Engineer: The surface in question is one sheet face of a small target plus the loop at its edge, and the binder is an 82-residue helical minibinder meant to cover both. The target is a coil containing protein from an unclassified member of Caudoviricetes, the tailed bacteriophages.
Target sequence: MSKLPTSDEILNMYVQQTITGNIFEDSQYSIRRITPHTFELFKYTWFGDLEIYHSSYGYKEVDKLLEVLGDGRK
Starting binder sequence: MAAASAAGLSREERLLARLIVYERRLFRLHEEAREAQRRGDPDSNRLWRRFSRAVRRVFRFIRENGLREVLRRRREERRAAQ

A model of the two together, with the target as the first chain:
Amino acid sequence: MSKLPTSDEILNMYVQQTITGNIFEDSQYSIRRITPHTFELFKYTWFGDLEIYHSSYGYKEVDKLLEVLGDGRK
Amino acid sequence: MAAASAAGLSREERLLARLIVYERRLFRLHEEAREAQRRGDPDSNRLWRRFSRAVRRVFRFIRENGLREVLRRRREERRAAQ
């Protein structure tokens, strides 16, 4: 079981850096910093039909990113 | 039943079958990028970019073929069955 990143860890990512891990057994995520101000979140579930969540977040929205990542919400 | 053979599949069933092929490729690309990054492979950023492009291609396929509502419905059905 992977630890979820903290807000500080996300805000300290280098541009083009990717953080990845598992949420649950077959639920995986990656976070990539695209620009100094923008992050891209992917969440995936691999059982049955693939469920992919994809969204972009500004640097002021990292708390929203973490809420989506930790709650299993869309 | 229209699902009896590939020739008998509905349009929706054929599109969903094609989406499964996309899913398998996405999983493979994702695992390759994760493994490369874990090893410290300098190629890992290229692999993450390849994965991102593949995800956007799948979203385009879903949009162009009107599959968004179908997938929402199937997700709800699967969650209700758990």
What does that surface offer?

Analyst: Two kinds of ground. The target's strands present a mix of polar, charged and greasy side chains, including T18, T20, R32, E40, F42, Y44, I52 and H54. Its loop runs from T45 to E51, with W46, F47 and L50 as greasy points and D49 and E51 as acidic ones. A binder therefore needs nonpolar side chains in some places and well-placed charge in others. Structures and binding changes alike are what a computational model predicts, not what anyone has observed. For the starting design, the model doesn't settle on a bound arrangement we can trust.

Engineer: So the starting design is the first working design. Begin with W48 on the binder's helix 3. True or false: the W48Q candidate would outperform it in binding the target?

Analyst: False; it is predicted to underperform, so W48 stays. Neither version has a trustworthy pose, so contacts can't explain the result. The edit does trade a large aromatic side chain for a smaller polar one, which may cost nonpolar packing.

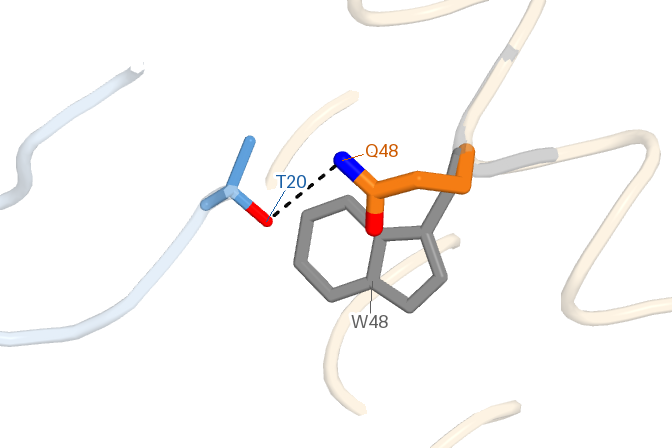
Close-up of W48Q near target residue T20, with the old side chain in gray, the new one in orange and the target in blue. Each close-up shows one of several predicted models, with close polar atoms joined by dashes; some don't hold up in repeat predictions, and the text doesn't count them.

Engineer: Next, two edits together: E31P on helix 2 and F51L on helix 3. Gain, loss or neutral for binding?

Analyst: A loss, by prediction, and the working design is unchanged. Again there is no reliable pose before or after, and the pair can't be split. Proline is a poor fit inside a helix, so E31P may disturb the fold, but the F51L edit could also matter.

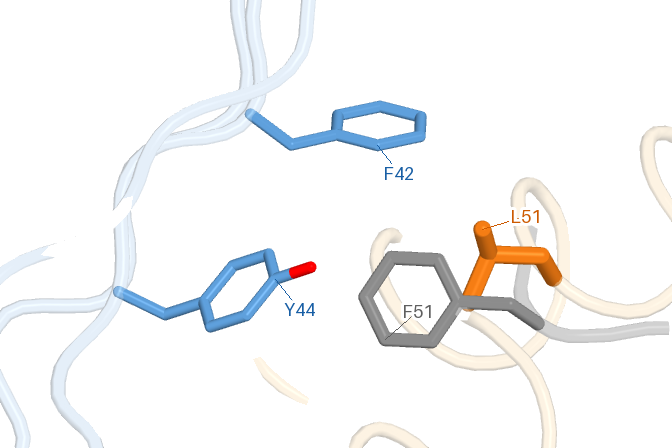
Close-up of F51L, drawn with target residues F42 and Y44.

Engineer: Now F27Q on helix 2 with R74K on helix 4. Would this pair likely compromise the hold of the binder on the target?

Analyst: Yes, the hold is predicted to weaken, and both edits are dropped. No contacts can be read with confidence here. R74K keeps the positive charge, while F27Q swaps an aromatic ring for a polar chain, so F27Q is the more drastic change. That is a hint, not proof of which edit is to blame.

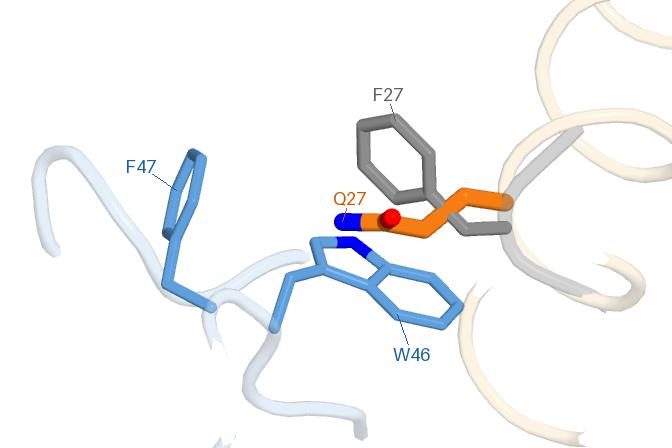
Close-up of F27Q, drawn with target residues W46 and F47.

Engineer: F59 sits on helix 3. Does binding to the target get worse or better with F59L?

Analyst: Better, the model expects, so L59 is carried forward. The new leucine packs against the target's I52 and H54. What F59 did can't be read, because the earlier pose isn't reliable. Perhaps a smaller nonpolar side chain simply suits this spot better than a bulky ring.

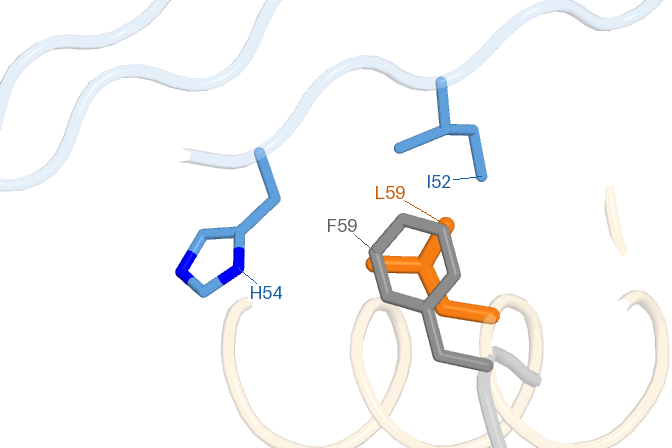
Close-up of F59L, drawn with target residues I52 and H54.

Engineer: With L59 in the working design, take L19A on helix 2. Is the interaction with the target likely to be reinforced?

Analyst: Yes, it is predicted to be reinforced, and A19 joins the working design. The residue itself explains little: leucine or alanine, it lies near the target's L50 without a firm contact. Around it, the binder's V58 and I62 now pack on L50, and S52 hydrogen-bonds to E40. In exchange, V58 leaves I52, H30 loses a hydrogen bond to T20, and R75 loses a salt bridge with E51. The smaller side chain may give its neighbors room to settle.

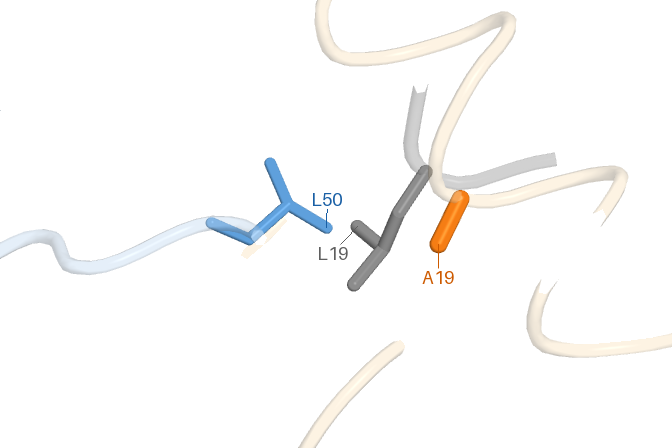
Close-up of L19A, drawn with target residue L50.

Engineer: E23 is also on helix 2. Is E23F a gain-of-affinity substitution?

Analyst: No, it is predicted to reduce affinity, so E23 stays. In the working design, E23 packs against the target's W46, F47 and L50, and its side chain hydrogen-bonds to the backbone of F47. F23 keeps L50 and adds I52, but gives up the rest, and the whole pose shifts. The binder's L26 and H30 come away from W46, while F27 trades F47 for Y44. New hydrogen bonds from H30 and E31 to Q28 don't appear to make up for this. A likely reason is that phenylalanine's side chain can't form the hydrogen bond that glutamate makes.

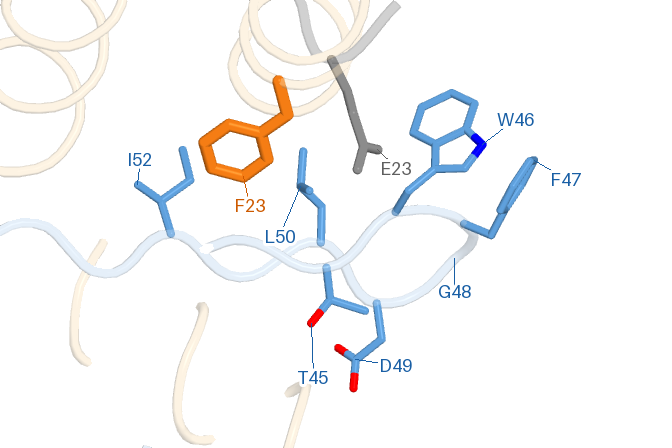
Close-up of E23F, drawn with target residues T45, W46, F47, G48, D49, L50 and I52.

Engineer: Then R56N on helix 3. True or false: this candidate would outperform the working design?

Analyst: False; the model has it underperforming, and R56 is kept. R56 forms a salt bridge with the target's E40, although it also sits close to R32, which carries the same charge. N56 hydrogen-bonds to H54 instead. Elsewhere, N45 gains a hydrogen bond to R32 and R75 a salt bridge with E51, but L71 and R74 both lose contacts with D49. The likeliest cost is the charge pairing with E40, which neutral asparagine can't supply.

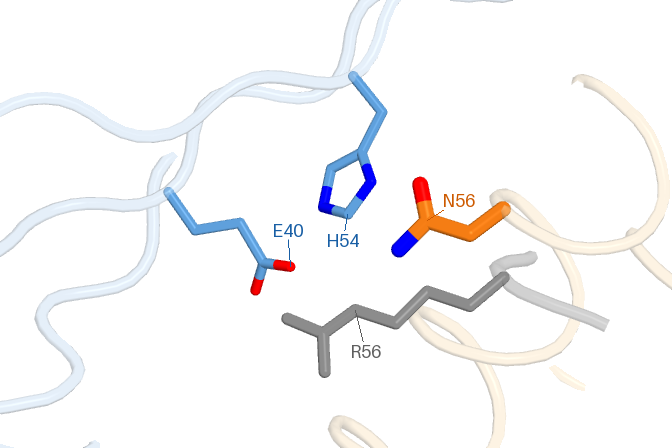
Close-up of R56N, drawn with target residues E40 and H54.

Engineer: Here E23F returns, now paired with N45E on helix 3. Gain, loss or neutral?

Analyst: A loss, and a large one by prediction; neither edit is kept. F23 now packs only on the target's I52, again without E23's contacts to W46, F47 and L50. L26, F27 and H30 also lose their packing on the W46 and F47 part of the loop. E45 lies near Q16 and R32 without a firm contact to either. E23F alone is already predicted to hurt, so it probably contributes, but N45E has no test of its own.

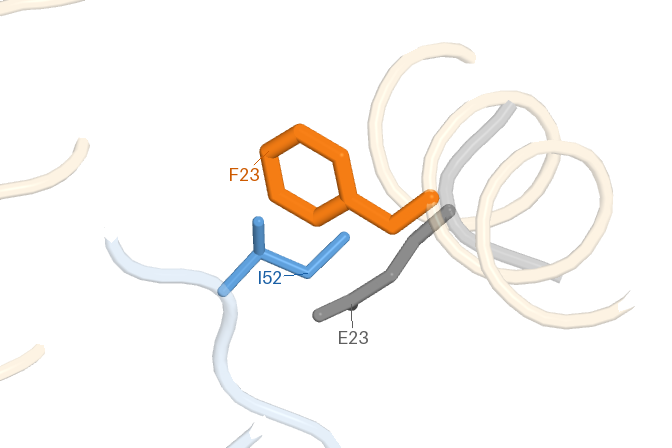
Close-up of E23F from the paired candidate, drawn with target residue I52.

Engineer: F51Y on helix 3 adds just a hydroxyl. Would it likely compromise the binder's hold?

Analyst: Yes, severely, according to the model, so F51 remains. F51 packs against two aromatic residues of the target, Y44 and W46. With Y51, no dependable pose is left to compare. The added polar group may be poorly suited to a spot where the ring is packed against other rings.

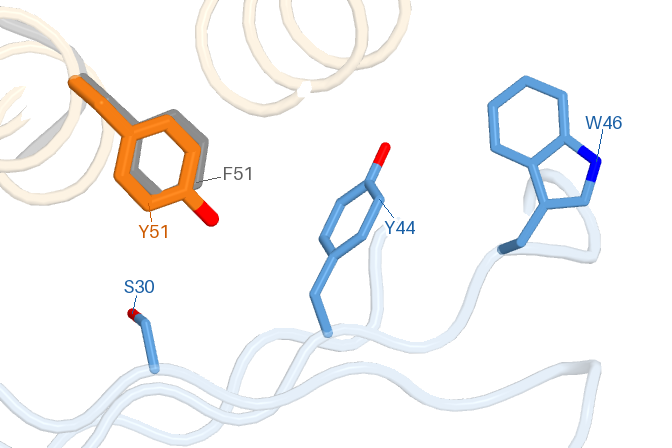
Close-up of F51Y, drawn with target residues S30, Y44 and W46.

Engineer: One turn further along helix 3 is V55. Does V55D make binding worse or better?

Analyst: Much worse, the model expects, and V55 stays for now. V55 packs against the target's F42. The aspartate version has no trustworthy pose. Placing a negative charge against a greasy aromatic side chain is a plausible cause.

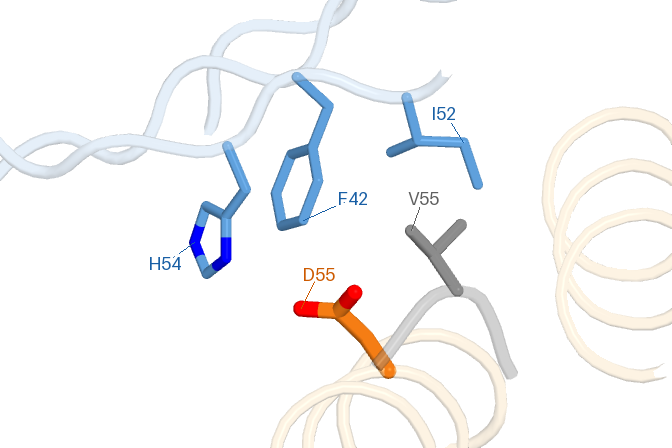
Close-up of V55D, drawn with target residues F42, I52 and H54.

Engineer: Back to helix 2, with E23L and L26H together. Is the interaction likely to be reinforced?

Analyst: No, it is predicted to be strongly undermined, and both edits are set aside. E23 brings its packing and its hydrogen bond to the backbone of F47, while L26 packs on W46. The changed binder has no reliable pose. The pair swaps a charged residue for a greasy one and a greasy residue for a polar one, so both edits may work against the local chemistry. Their shares can't be separated.

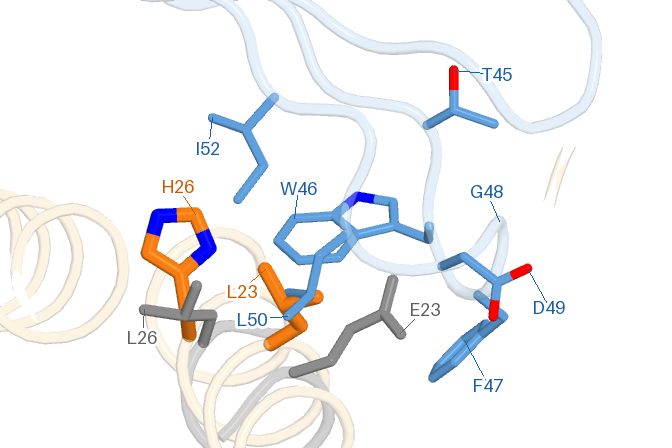
Close-up of E23L and L26H, drawn with target residues T45, W46, F47, G48, D49, L50 and I52.

Engineer: Now H30I on helix 2 with R75I on helix 4. Is this pair a gain-of-affinity change?

Analyst: No, it is predicted to reduce affinity sharply, so H30 and R75 stay. H30 hydrogen-bonds to the target's Y44 and packs on Y44 and W46. R75 packs on G48, D49 and E51, and its side chain hydrogen-bonds to the backbone of D49. The isoleucine candidate gives no dependable pose. Isoleucine's side chain can't hydrogen-bond at either position, which may be the common fault, though the edits aren't tested apart.

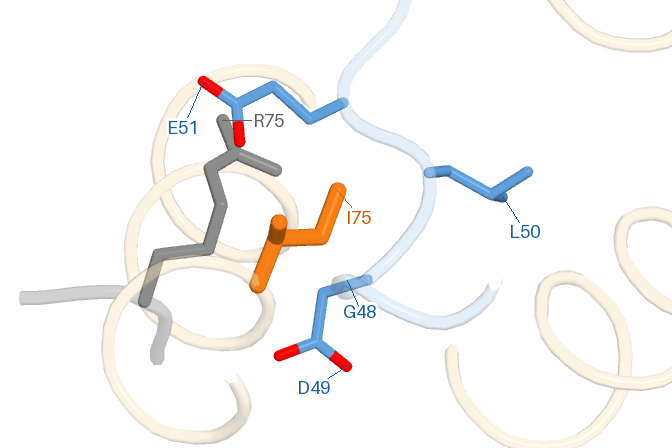
Close-up of R75I, drawn with target residues G48, D49, L50 and E51.

Engineer: R56F on helix 3, with L71R on helix 4. True or false: this candidate would outperform the working design?

Analyst: False; it is predicted to fall far short, and both residues revert. F56 packs on the target's F42 and H54 but loses the salt bridge with E40. R71 gives up L71's packing on D49 and L50, and its side chain hydrogen-bonds to the backbone of L50. Elsewhere, S52 loses its hydrogen bond to E40, V58 its packing on L50, and R74 its salt bridge with D49. Lost charge pairing at 56 fits the R56N result, but L71R may share the blame.

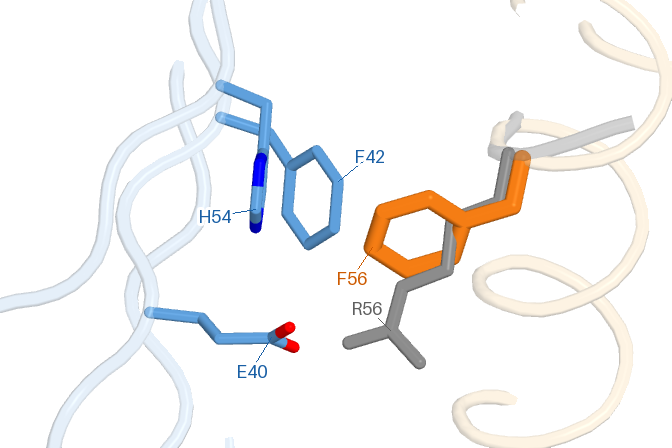
Close-up of R56F, drawn with target residues E40, F42 and H54.

Engineer: I20F on helix 2 comes with V55M on helix 3. Gain, loss or neutral?

Analyst: A gain, and a large one by prediction, so F20 and M55 both enter the working design. I20 has no steady contact with the target, whereas F20 packs on D49 and L50. V55 reaches only F42, while M55 packs on F42, Y44 and I52. The price is V58's packing on L50. Larger nonpolar side chains probably cover more of the surface, but the credit can't be divided between the two edits.

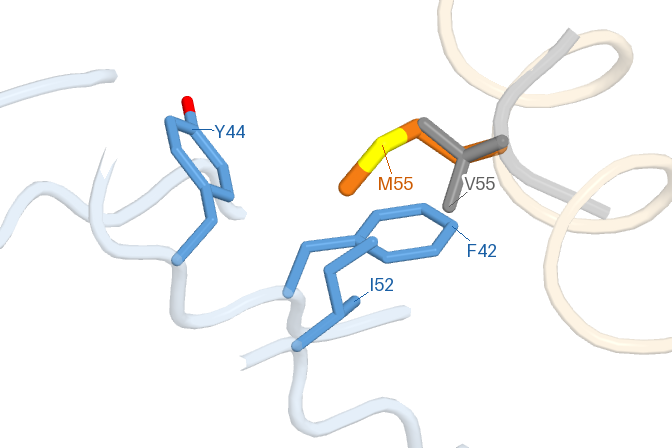
Close-up of V55M, drawn with target residues F42, Y44 and I52.

Engineer: Starting from that updated design, R74E on helix 4. Would it compromise the hold?

Analyst: Yes, the hold is predicted to weaken, and R74 is retained. R74 packs on the target's D49 and forms a salt bridge with it; E74 has no steady contact. F20 moves from D49 and L50 to G48, and L71 leaves D49. E23 gains a hydrogen bond to the backbone of G48, and N45 packs on Q16. The simplest explanation is charge: glutamate repels D49 where arginine attracts it.

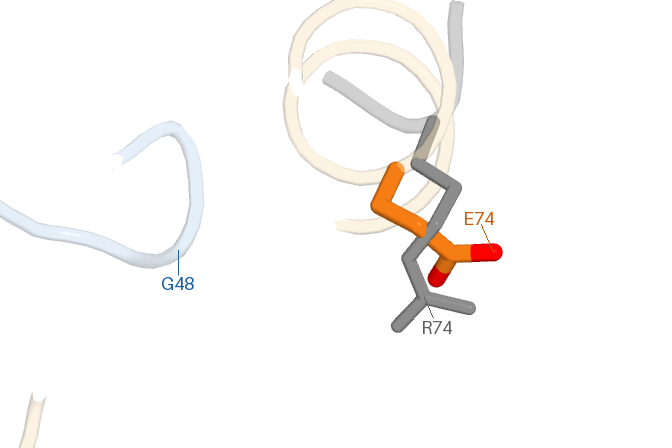
Close-up of R74E, drawn with target residue G48.

Engineer: H30Q on helix 2 with S52G on helix 3. Is binding worse or better?

Analyst: Worse, most likely, in the model's view, and neither edit is kept. Q30 preserves the hydrogen bond to Y44 and the packing on Y44 and W46, and adds a hydrogen bond to Q28. G52 loses S52's hydrogen bond to E40 and merely lies near F42. Around them, R56 gains packing on F42 and R75 a salt bridge with E51, but F20, L71 and R74 lose packing on D49, with F20 moving to G48. Glycine has no side chain to hydrogen-bond with, so S52G is a reasonable suspect, not an isolated cause.

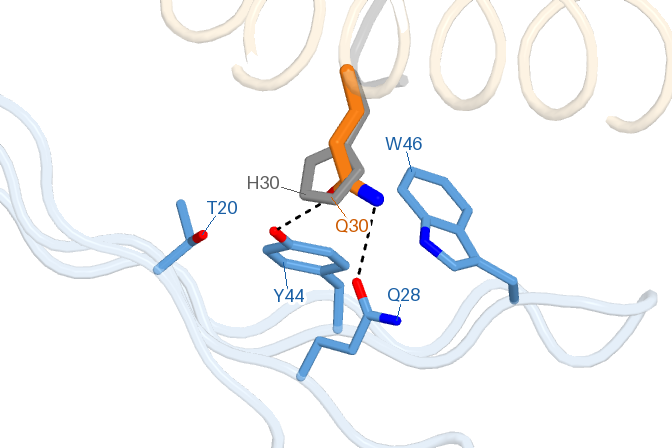
Close-up of H30Q, drawn with target residues T20, Q28, Y44 and W46.

Engineer: And F27Y on helix 2 with V58Y on helix 3. Is the interaction likely to be reinforced?

Analyst: No, it is predicted to be badly undermined, so F27 and V58 stay. F27 packs on W46 and F47; Y27 keeps only W46. Y58 gains packing on L50 and I52, where V58 had no firm contact, and R75 gains a salt bridge with E51. However, F20 loses both D49 and L50, and E23 loses W46. Bulky Y58 may crowd F20 away from L50, but the pair leaves that unproven.

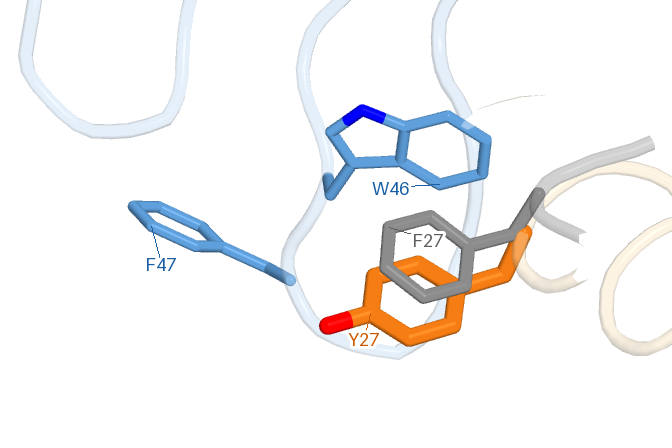
Close-up of F27Y, drawn with target residues W46 and F47.

Engineer: Which design stands as the overall best?

Analyst: The working design with F59L, L19A, I20F and V55M. It is predicted to bind far better than the starting design, and its modelled interface is confident.
Final binder sequence: MAAASAAGLSREERLLARAFVYERRLFRLHEEAREAQRRGDPDSNRLWRRFSRAMRRVLRFIRENGLREVLRRRREERRAAQ

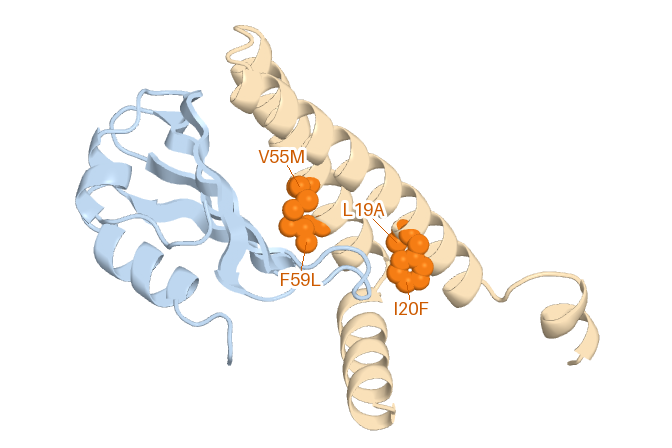
The whole final complex, with the target in pale blue, the binder in pale orange and the side chains that differ from the start as orange spheres.

Engineer: What does this target want from a binder?

Analyst: The predictions favor three helices with different jobs. On helix 2, F20, L26 and F27 supply nonpolar packing around the target's loop residues W46, F47, D49 and L50. E23 needs to stay polar and able to hydrogen-bond to the backbone of F47; every candidate with a greasy residue there is predicted to lose. H30 combines packing on Y44 and W46 with a hydrogen bond to Y44. Glutamine can copy those contacts, yet its paired candidate still falls.

On helix 3, W48, F51, M55 and L59 cover the strands. The predictions favor an aromatic without an added hydroxyl at 51 and a nonpolar residue at 55, where aspartate does badly. At 59, leucine is preferred to phenylalanine. R56 should keep its positive charge for E40, despite nearby R32, and S52 offers E40 a hydrogen bond.

On helix 4, R74, R75 and R78 gather around G48, D49 and E51, where positive charge suits the acids, while L71 adds packing on D49 and L50. Avoid a negative charge at 74.

The broad lesson is to match greasy with greasy and arginine with acid, and to be wary of swaps that gain one contact while disturbing their neighbors. Lessons from paired edits, especially at 20, 30, 52, 71 and 75, remain tentative until each edit is tested alone.